A minibinder for a Streptococcus DNA repair protein

The binder covers a mostly helical surface on its target, a DNA repair protein from Streptococcus. Leucines, alanines and aromatic rings make much of this surface nonpolar, with arginines, lysines and glutamates lying among and around them.

Target sequence: MLDAKQLRKLRRSDLFELLVEQAKEIEELQGQVKELEGKLERRELEVTDAGSIAEAALAISKVFEEAQAAADTYLYNVKRMADAKNNIDDEA

The starting binder has 83 residues and four helices: DGPFAKAMKSNPGKFMAAAKNAAIEAMPDLEDPDADFEGALEDVEEEIAMAKKKLKEHGSKIIKTLLKALKEERKVYEDMLAQ

Modelled complex:
């Protein structure tokens, strides 16, 4: 089990590698769901499978939103750092 | 595989947020005269190379956002070292 102490020991490159791997896995899962949705439309799957596919689609969409939000927040913090540098230069 | 895969499976939202927070906390303080901007630049260059490689393998909006952020971060550190 990963805890806060283990996260603090990770190098930035390890953290970004994990984020990039998660992004790849999320995109692959979205493709699988899309394929399953197509099979339902072609009646290649039973109607009872529709609920499980819908649940998977919602779960993957939530993970994607969380991952995208993490990336957006990181970008926002970088922009704040860049803005802070501009303020330092202006006051110097 | 490993502890990170287990964390993702149990609560991916918390894991993604925690990893992002740890990365932000690793950023050097621009006002700290002892900050290691050379080390930070090296880390960012490695991360950019990794993100570019993965983007070529599999297009991803998330990876594009991360790459954009890393390139902007690289520029800040380059500017700090040029002073």
């Amino acid at each position: 089990m990963l805890d806060a102490k283990q996260l603090r020991k990770l190098r930035r490159s390890d953290l970004f590698e994990l984020l990039v791997e998660q992004a790849k896995e999320i995109e692959e899962l979205q493709g699988q769901v899309k394929e399953l949705e197509g099979k339902l439309e072609r009646r290649e799957l039973e109607v009872t499978d529709a609920g499980s596919i819908a649940e998977a689609a919602l779960a993957i969409s939530k993970v994607f939103e969380e991952a995208q939000a993490a990336a957006d927040t990181y970008l926002y913090n970088v922009k704040r750092m860049a803005d802070a540098k501009n303020n330092i230069d202006d006051e110097a | 595989d490993g502890p990170f895969a287990k964390a993702m499976k149990s609560n991916p939202g918390k894991f993604m947020a925690a990893a992002k927070n740890a990365a932000i906390e690793a950023m050097p303080d621009l006002e700290d005269p002892d900050a290691d901007f050379e080390g930070a630049l090296e880390d960012v260059e490695e991360e950019i190379a990794m993100a570019k490689k993965k983007l070529k393998e599999h297009g991803s909006k998330i990876i594009k956002t991360l790459l954009k952020a890393l390139k902007e971060e690289r520029k800040v550190y380059e500017d700090m070292l040029a002073q």

All structures and outcomes here are computed, so every comparison rests on prediction rather than measured affinity. Each mutant is made from the running best, initially the starting binder, and compared with it.

Changing Lys20 to Val in the binder's second helix is predicted to make it a much stronger binder. The lysine lies against target Ala70, Thr73 and Tyr74. Valine keeps Ala70 and Tyr74, leaves Thr73 and reaches target Leu19. A charged group is costly to shield from water, so the gain plausibly comes from removing a long, charged side chain from a largely nonpolar patch. This mutant becomes the running best.

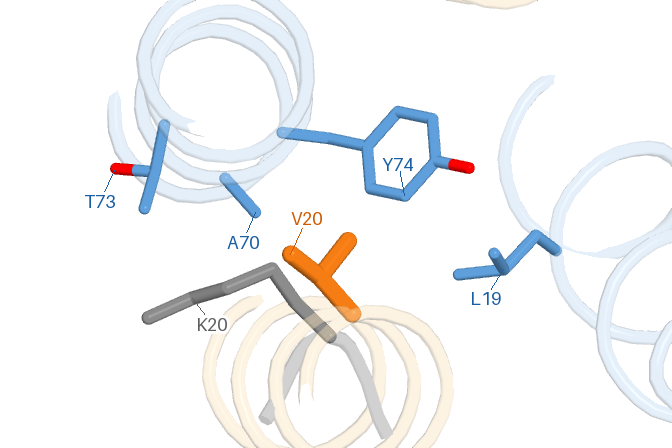
Binder Lys20 to Val beside target Leu19, Ala70, Thr73 and Tyr74, with the old side chain gray, the new one orange and target residues blue. Each close-up shows one of several predicted models, with close polar atoms joined by dashes; the description keeps to bonds found in a majority of the models.

Against the running best, the mutant combining Glu46 to Leu, Glu47 to Lys, Leu70 to Gly and Glu72 to Lys loses heavily on predicted affinity. It cannot be placed reliably on the target, so only the old contacts offer clues. Binder Glu47, in the third helix, forms a salt bridge with target Arg12, which lysine would likely repel. Binder Leu70 touches target Phe16, and glycine would remove that packing and might loosen the fourth helix. No single mutation can be blamed, and none is kept.

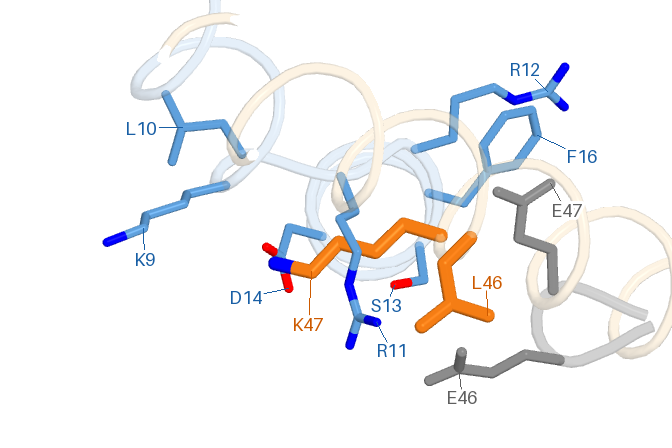
Binder Glu47 to Lys and Glu46 to Leu, laid onto the earlier design's pose near target Arg11, Arg12, Ser13 and Phe16.

Within the binder's second helix, the Ala23 to Met change increases predicted affinity. Alanine touches only target Phe16, whereas methionine spans target Leu15, Phe16 and Tyr74. Its flexible, nonpolar chain probably fills space that alanine leaves empty. Elsewhere, binder Asp43 gains a salt bridge with target Arg11. Met23 joins Val20 in the running best.

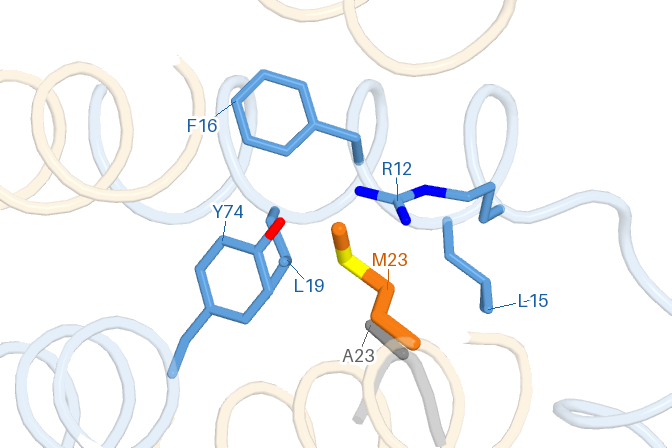
Binder Ala23 to Met among target Leu15, Phe16 and Tyr74.

Together, Ser10 to Glu, Lys54 to Ala, His58 to Arg and Met80 to Tyr are expected to improve binding. In the loop after the binder's third helix, His58 only grazes target Glu28, while Arg58 forms a salt bridge with it and a hydrogen bond to the backbone of target Glu27. Removing binder Lys54 sacrifices a salt bridge with target Glu21 but takes a like charge away from target Lys24, which now pairs with binder Glu57. Binder Tyr80 rests on target Lys85 as methionine did, and position 10 has no lasting contact either way. Better charge matching is a reasonable explanation, though no mutation is isolated. All four are carried forward.

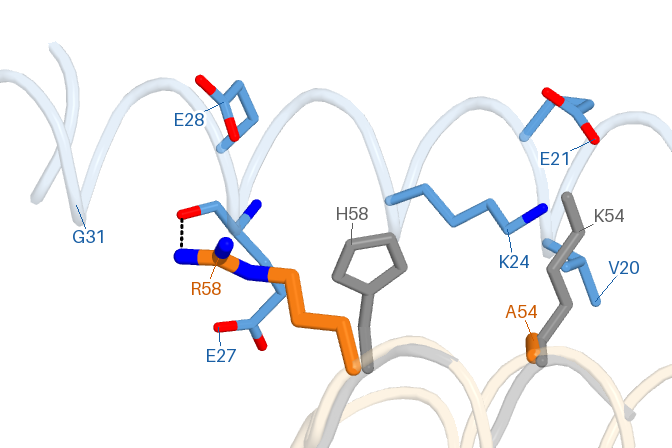
Binder His58 to Arg and Lys54 to Ala near target Glu21, Lys24, Glu27 and Glu28.

If the binder acquires Glu31 to Gln, the modelled complex is about as stable as before. Either side chain at this loop position just brushes target Ile88, so the charge appears to contribute little. The running best keeps Glu31.

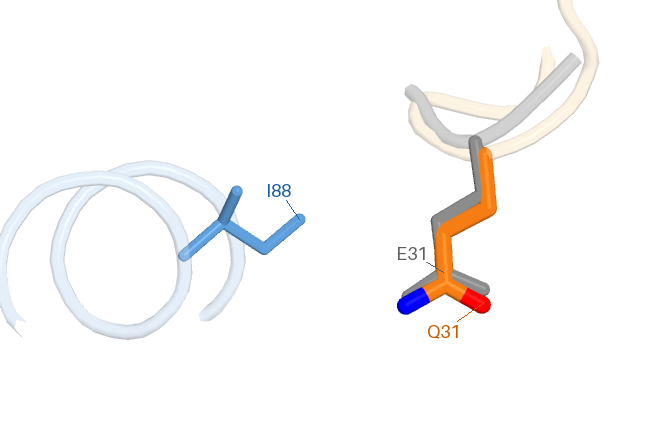
Binder Glu31 to Gln beside target Ile88.

Changing Lys61 to Asn leaves a binder predicted to be about equally good. Early in the fourth helix, lysine lies against target Gln68, while the shorter asparagine only skims target Glu27 and Gln68. The lysine contact may be minor, or offset by new packing elsewhere, such as binder Leu66 on target Tyr74. Lys61 stays.

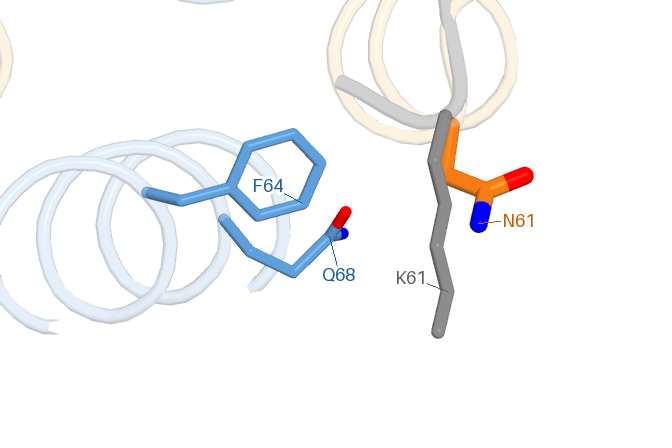
Binder Lys61 to Asn near target Phe64 and Gln68.

Against the running best, the Glu46 to Tyr mutant roughly ties on computed affinity. This third-helix glutamate has a salt bridge to target Arg11 and a hydrogen bond to target Ser13, whereas tyrosine simply leans on that serine. Water competes for polar partners, which may explain why losing these bonds costs so little. The mutation is not kept.

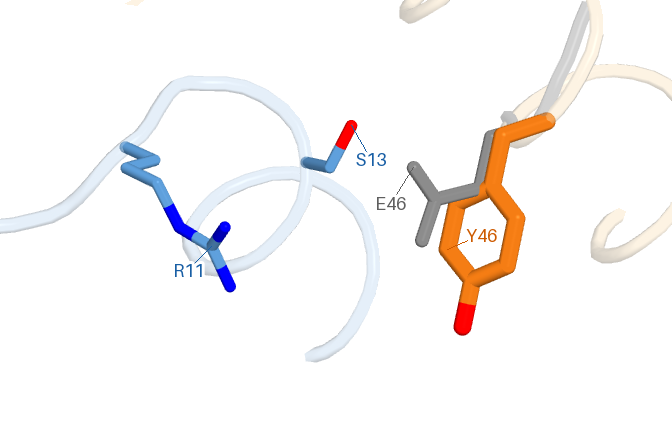
Binder Glu46 to Tyr beside target Arg11 and Ser13.

Within the binder, the Ala17 to Val change hardly alters predicted affinity. Both side chains make only glancing contact from the second helix with target Ala70, and valine also grazes target Glu66. The added bulk seems to find no pocket to fill, and Ala17 remains.

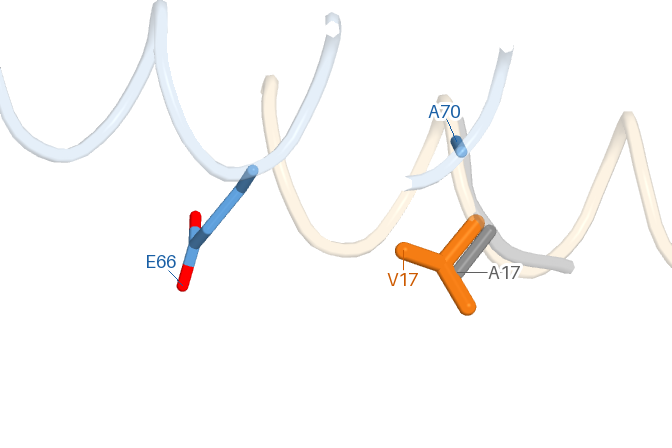
Binder Ala17 to Val near target Glu66 and Ala70.

Glu72 to Gln is expected to leave binding essentially as is. Both residues lie against target Lys79 from the binder's fourth helix. The glutamate forms no salt bridge there despite the opposite charges, so neutralizing it presumably gives up little. The running best is unchanged.

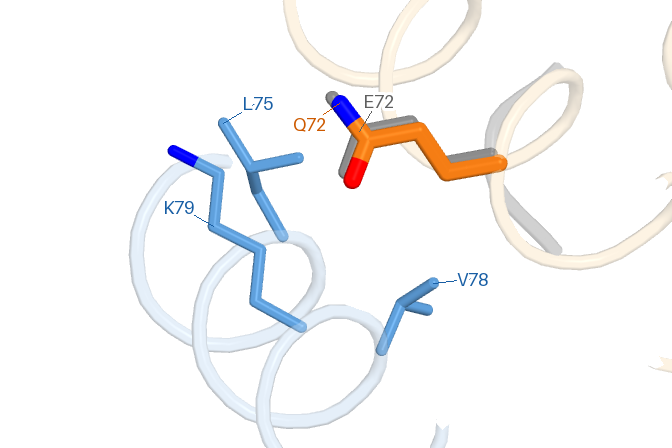
Binder Glu72 to Gln beside target Leu75, Val78 and Lys79.

Assuming the binder acquires Pro12 to Arg, Met23 to Glu, Ala69 to Val and Val76 to Phe, the complex is predicted to be less stable. Binder Glu23 gains a salt bridge with target Arg12 but loses methionine's contacts with target Leu15 and Phe16. The binder's new Arg12 pairs with target Glu25, and its positions 69 and 76 keep their partners. New salt bridges may fail to repay the lost nonpolar packing, although any of the four mutations could contribute. All are dropped.

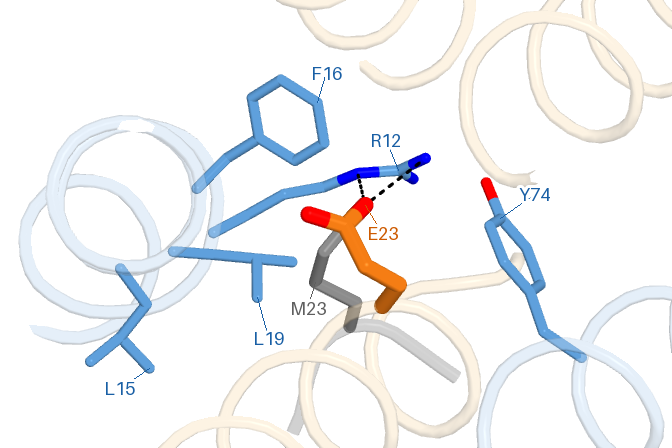
Binder Met23 to Glu among target Arg12, Leu15, Phe16 and Tyr74.

Changing Ala54 to Val gives a binder of much the same predicted strength. Valine reaches from the third helix to sit more firmly on target Lys24. Meanwhile that lysine loses its salt bridge with binder Glu57, and binder Arg58 lets go of target Glu27. The gains and losses may cancel, and Ala54 is retained.

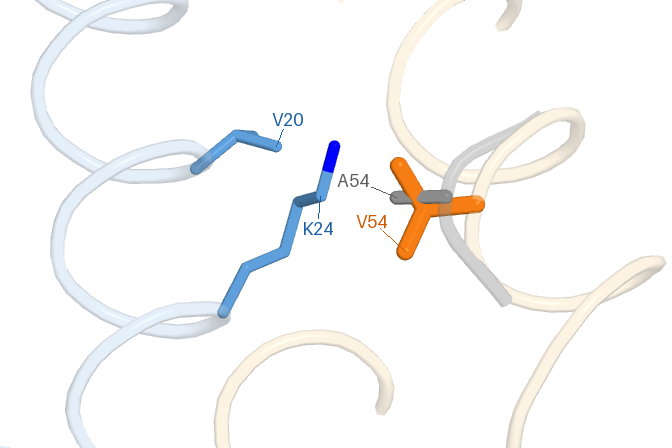
Binder Ala54 to Val near target Val20 and Lys24.

Against the running best, the mutant with Phe4 to Leu, Asp43 to Asn, Met50 to Ser and Glu73 to Arg loses on predicted affinity. In the binder's fourth helix, Arg73 keeps the hydrogen bond to target Tyr74 but loses glutamate's salt bridge with target Arg12. The smaller binder Leu4 gives up target Leu7 and Leu10, and binder Ser50 gives up target Ser13 and Glu17. Binder position 43 trades contact with target Arg12 for a hydrogen bond to Ser13. Charge reversal and thinner packing are both plausible causes, and the set is discarded.

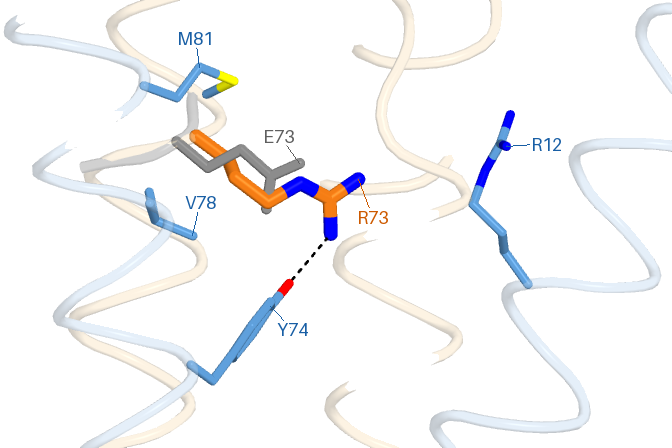
Binder Glu73 to Arg among target Arg12, Tyr74 and Val78.

Within the binder, the Val20 to Ser change leaves modelled affinity about the same. Serine loses target Leu19 and Tyr74 but stays against target Ala70 and hydrogen-bonds to its backbone. Since a small polar residue does about as well as valine, the earlier gain here probably owes more to removing lysine than to valine's own packing. Val20 stays.

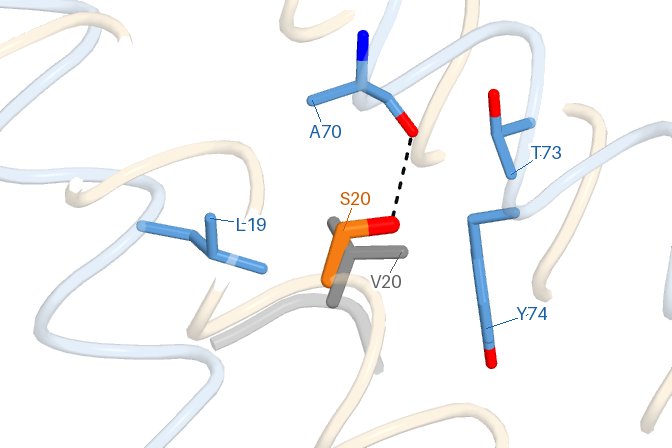
Binder Val20 to Ser beside target Leu19, Ala70 and Tyr74.

Combining Met16 to Trp, Met23 to Tyr, Arg58 to Thr and Ala69 to Phe is expected to weaken binding greatly. The aromatic residues at binder positions 16, 23 and 69 keep the old partners and add target Ala70, Arg12 and Ala71, respectively. Binder Thr58 loses arginine's bonds to target Glu27 and Glu28. The contacts alone do not explain so large a drop, but three rigid rings may crowd an already close fit. None of these mutations is kept.

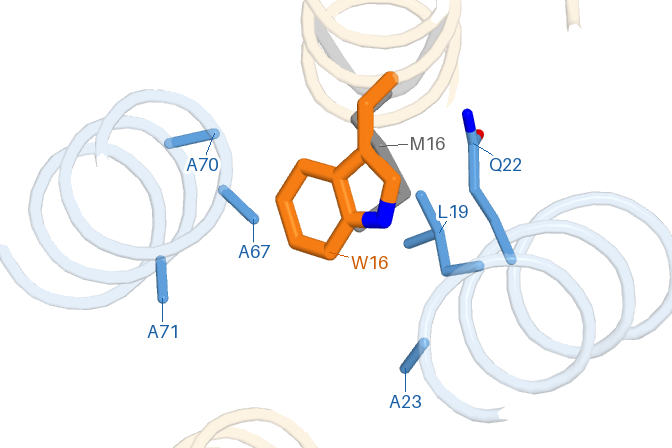
Binder Met16 to Trp among target Leu19, Gln22, Ala67 and Ala70.

If the binder acquires Pro3 to Ala, the complex is computed to be about as stable as before. Neither residue makes a persistent target contact from the start of the first helix, which probably explains the tie. Pro3 remains.

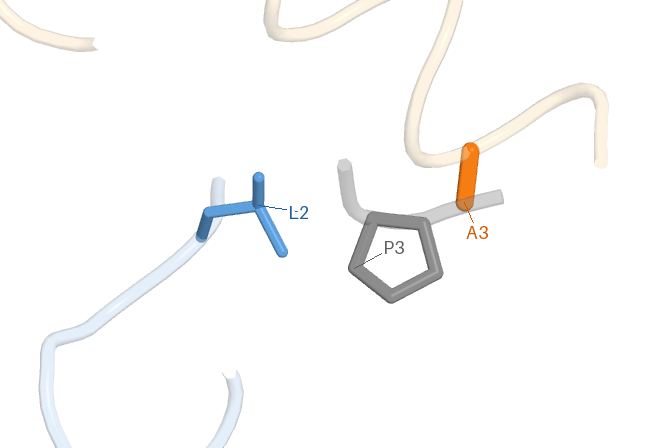
Binder Pro3 to Ala, shown with target Leu2.

Introducing Val20 to Tyr, Ala22 to Glu, Glu47 to Leu and Tyr77 to Lys is predicted to leave a far weaker binder. Binder Leu47 keeps its neighbors but cannot form glutamate's salt bridge with target Arg12 or its hydrogen bonds to target Ser13. Binder Lys77 abandons target Met81 and brings a positive charge toward the same arginine. In the second helix, Glu22 loses alanine's close fit against target Leu7 and Leu15, while Tyr20 puts a ring where small residues suffice. A poorer charge environment for target Arg12 is one likely factor among several. The running best stands.

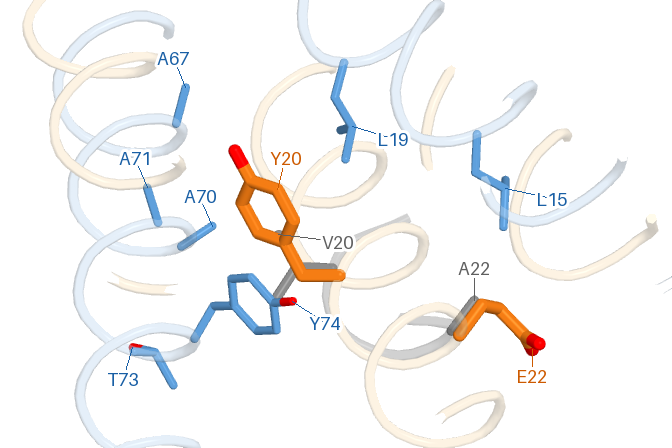
Binder Val20 to Tyr and Ala22 to Glu near target Leu15, Leu19, Ala70 and Tyr74.

Against the running best, the mutant with Ala22 to Asn, Met27 to Ser, Val76 to Tyr and Tyr77 to Gln loses by a wide margin on predicted affinity. Its placement is too uncertain to show new contacts. In the running best, Ala22 meets target Leu7 and Leu15, while binder Met27, Val76 and Tyr77 all touch target Met81. Changing size and polarity together may disrupt both nonpolar clusters. These mutations are set aside.

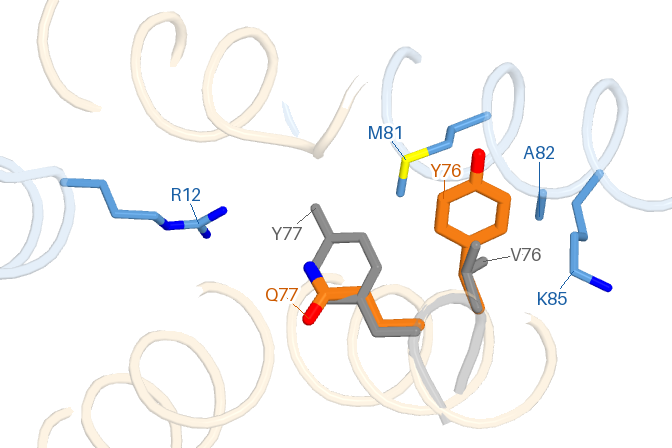
Binder Val76 to Tyr and Tyr77 to Gln, laid onto the earlier design's pose near target Arg12, Met81, Ala82 and Lys85.

Within the binder, Ala19 to Leu, Glu31 to Ser, Arg58 to Gln and Glu72 to Leu together make little difference to predicted affinity. Binder Leu19 adds contact with target Leu18, and binder Leu72 adds target Val78 and Ala82. In the binder's loops, Gln58 loses the bonds to target Glu27 and Glu28, and Ser31 has no regular partner. Extra packing may balance the lost polar bonds, or each may matter little. The set is not carried forward.

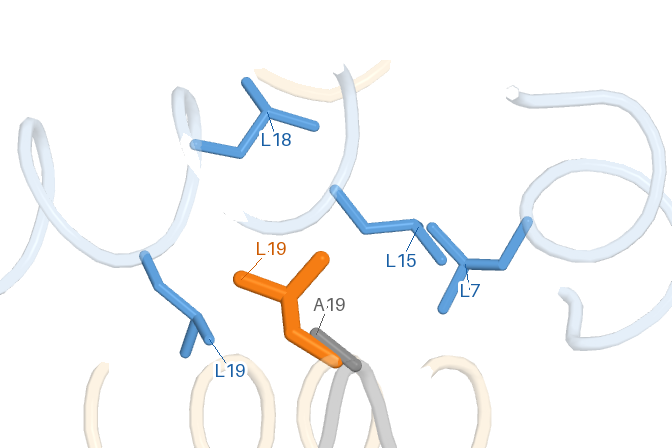
Binder Ala19 to Leu among target Leu7, Leu15, Leu18 and Leu19.

The best design overall carries Ser10 to Glu, Lys20 to Val, Ala23 to Met, Lys54 to Ala, His58 to Arg and Met80 to Tyr. It is predicted to bind far more strongly than the starting binder, and its interface is modelled with confidence.

Final sequence: DGPFAKAMKENPGKFMAAAVNAMIEAMPDLEDPDADFEGALEDVEEEIAMAKKALKERGSKIIKTLLKALKEERKVYEDYLAQ

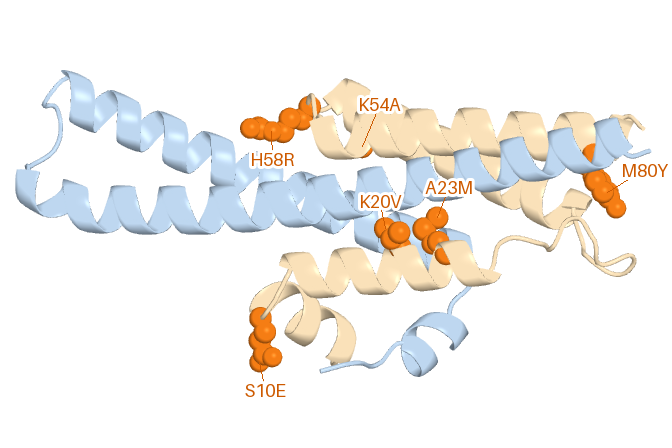
The final complex, with the target pale blue, the binder pale orange and side chains that differ from the start as orange spheres.

The predictions favor a binder whose second and fourth helices lay moderately sized side chains over target Leu15, Phe16, Leu19, Ala70 and Tyr74. The clearest evidence is at binder position 20, which suits a small uncharged residue such as valine or serine, and position 23, where methionine does better than alanine. Binder Met16, Leu66, Ala69 and Leu70 extend this core, while binder Met27, Val76 and Tyr77 gather around target Met81.

Around the core, the predictions favor matched charges, though the evidence comes from combined mutations. Acidic binder residues at 47 and 73 suit target Arg12. A neutral binder residue at 54 appears to suit target Lys24, and arginine at 58 complements target Glu27 and Glu28 without being indispensable. Binder positions 3, 17, 31, 46, 61 and 72 tolerate the single mutations tried. The changes to avoid, each seen only alongside others, are positive charge near target Arg12, several large rings in the core at once, glycine at binder position 70, and polar replacements for the binder's nonpolar residues at 22, 23, 27 and 50.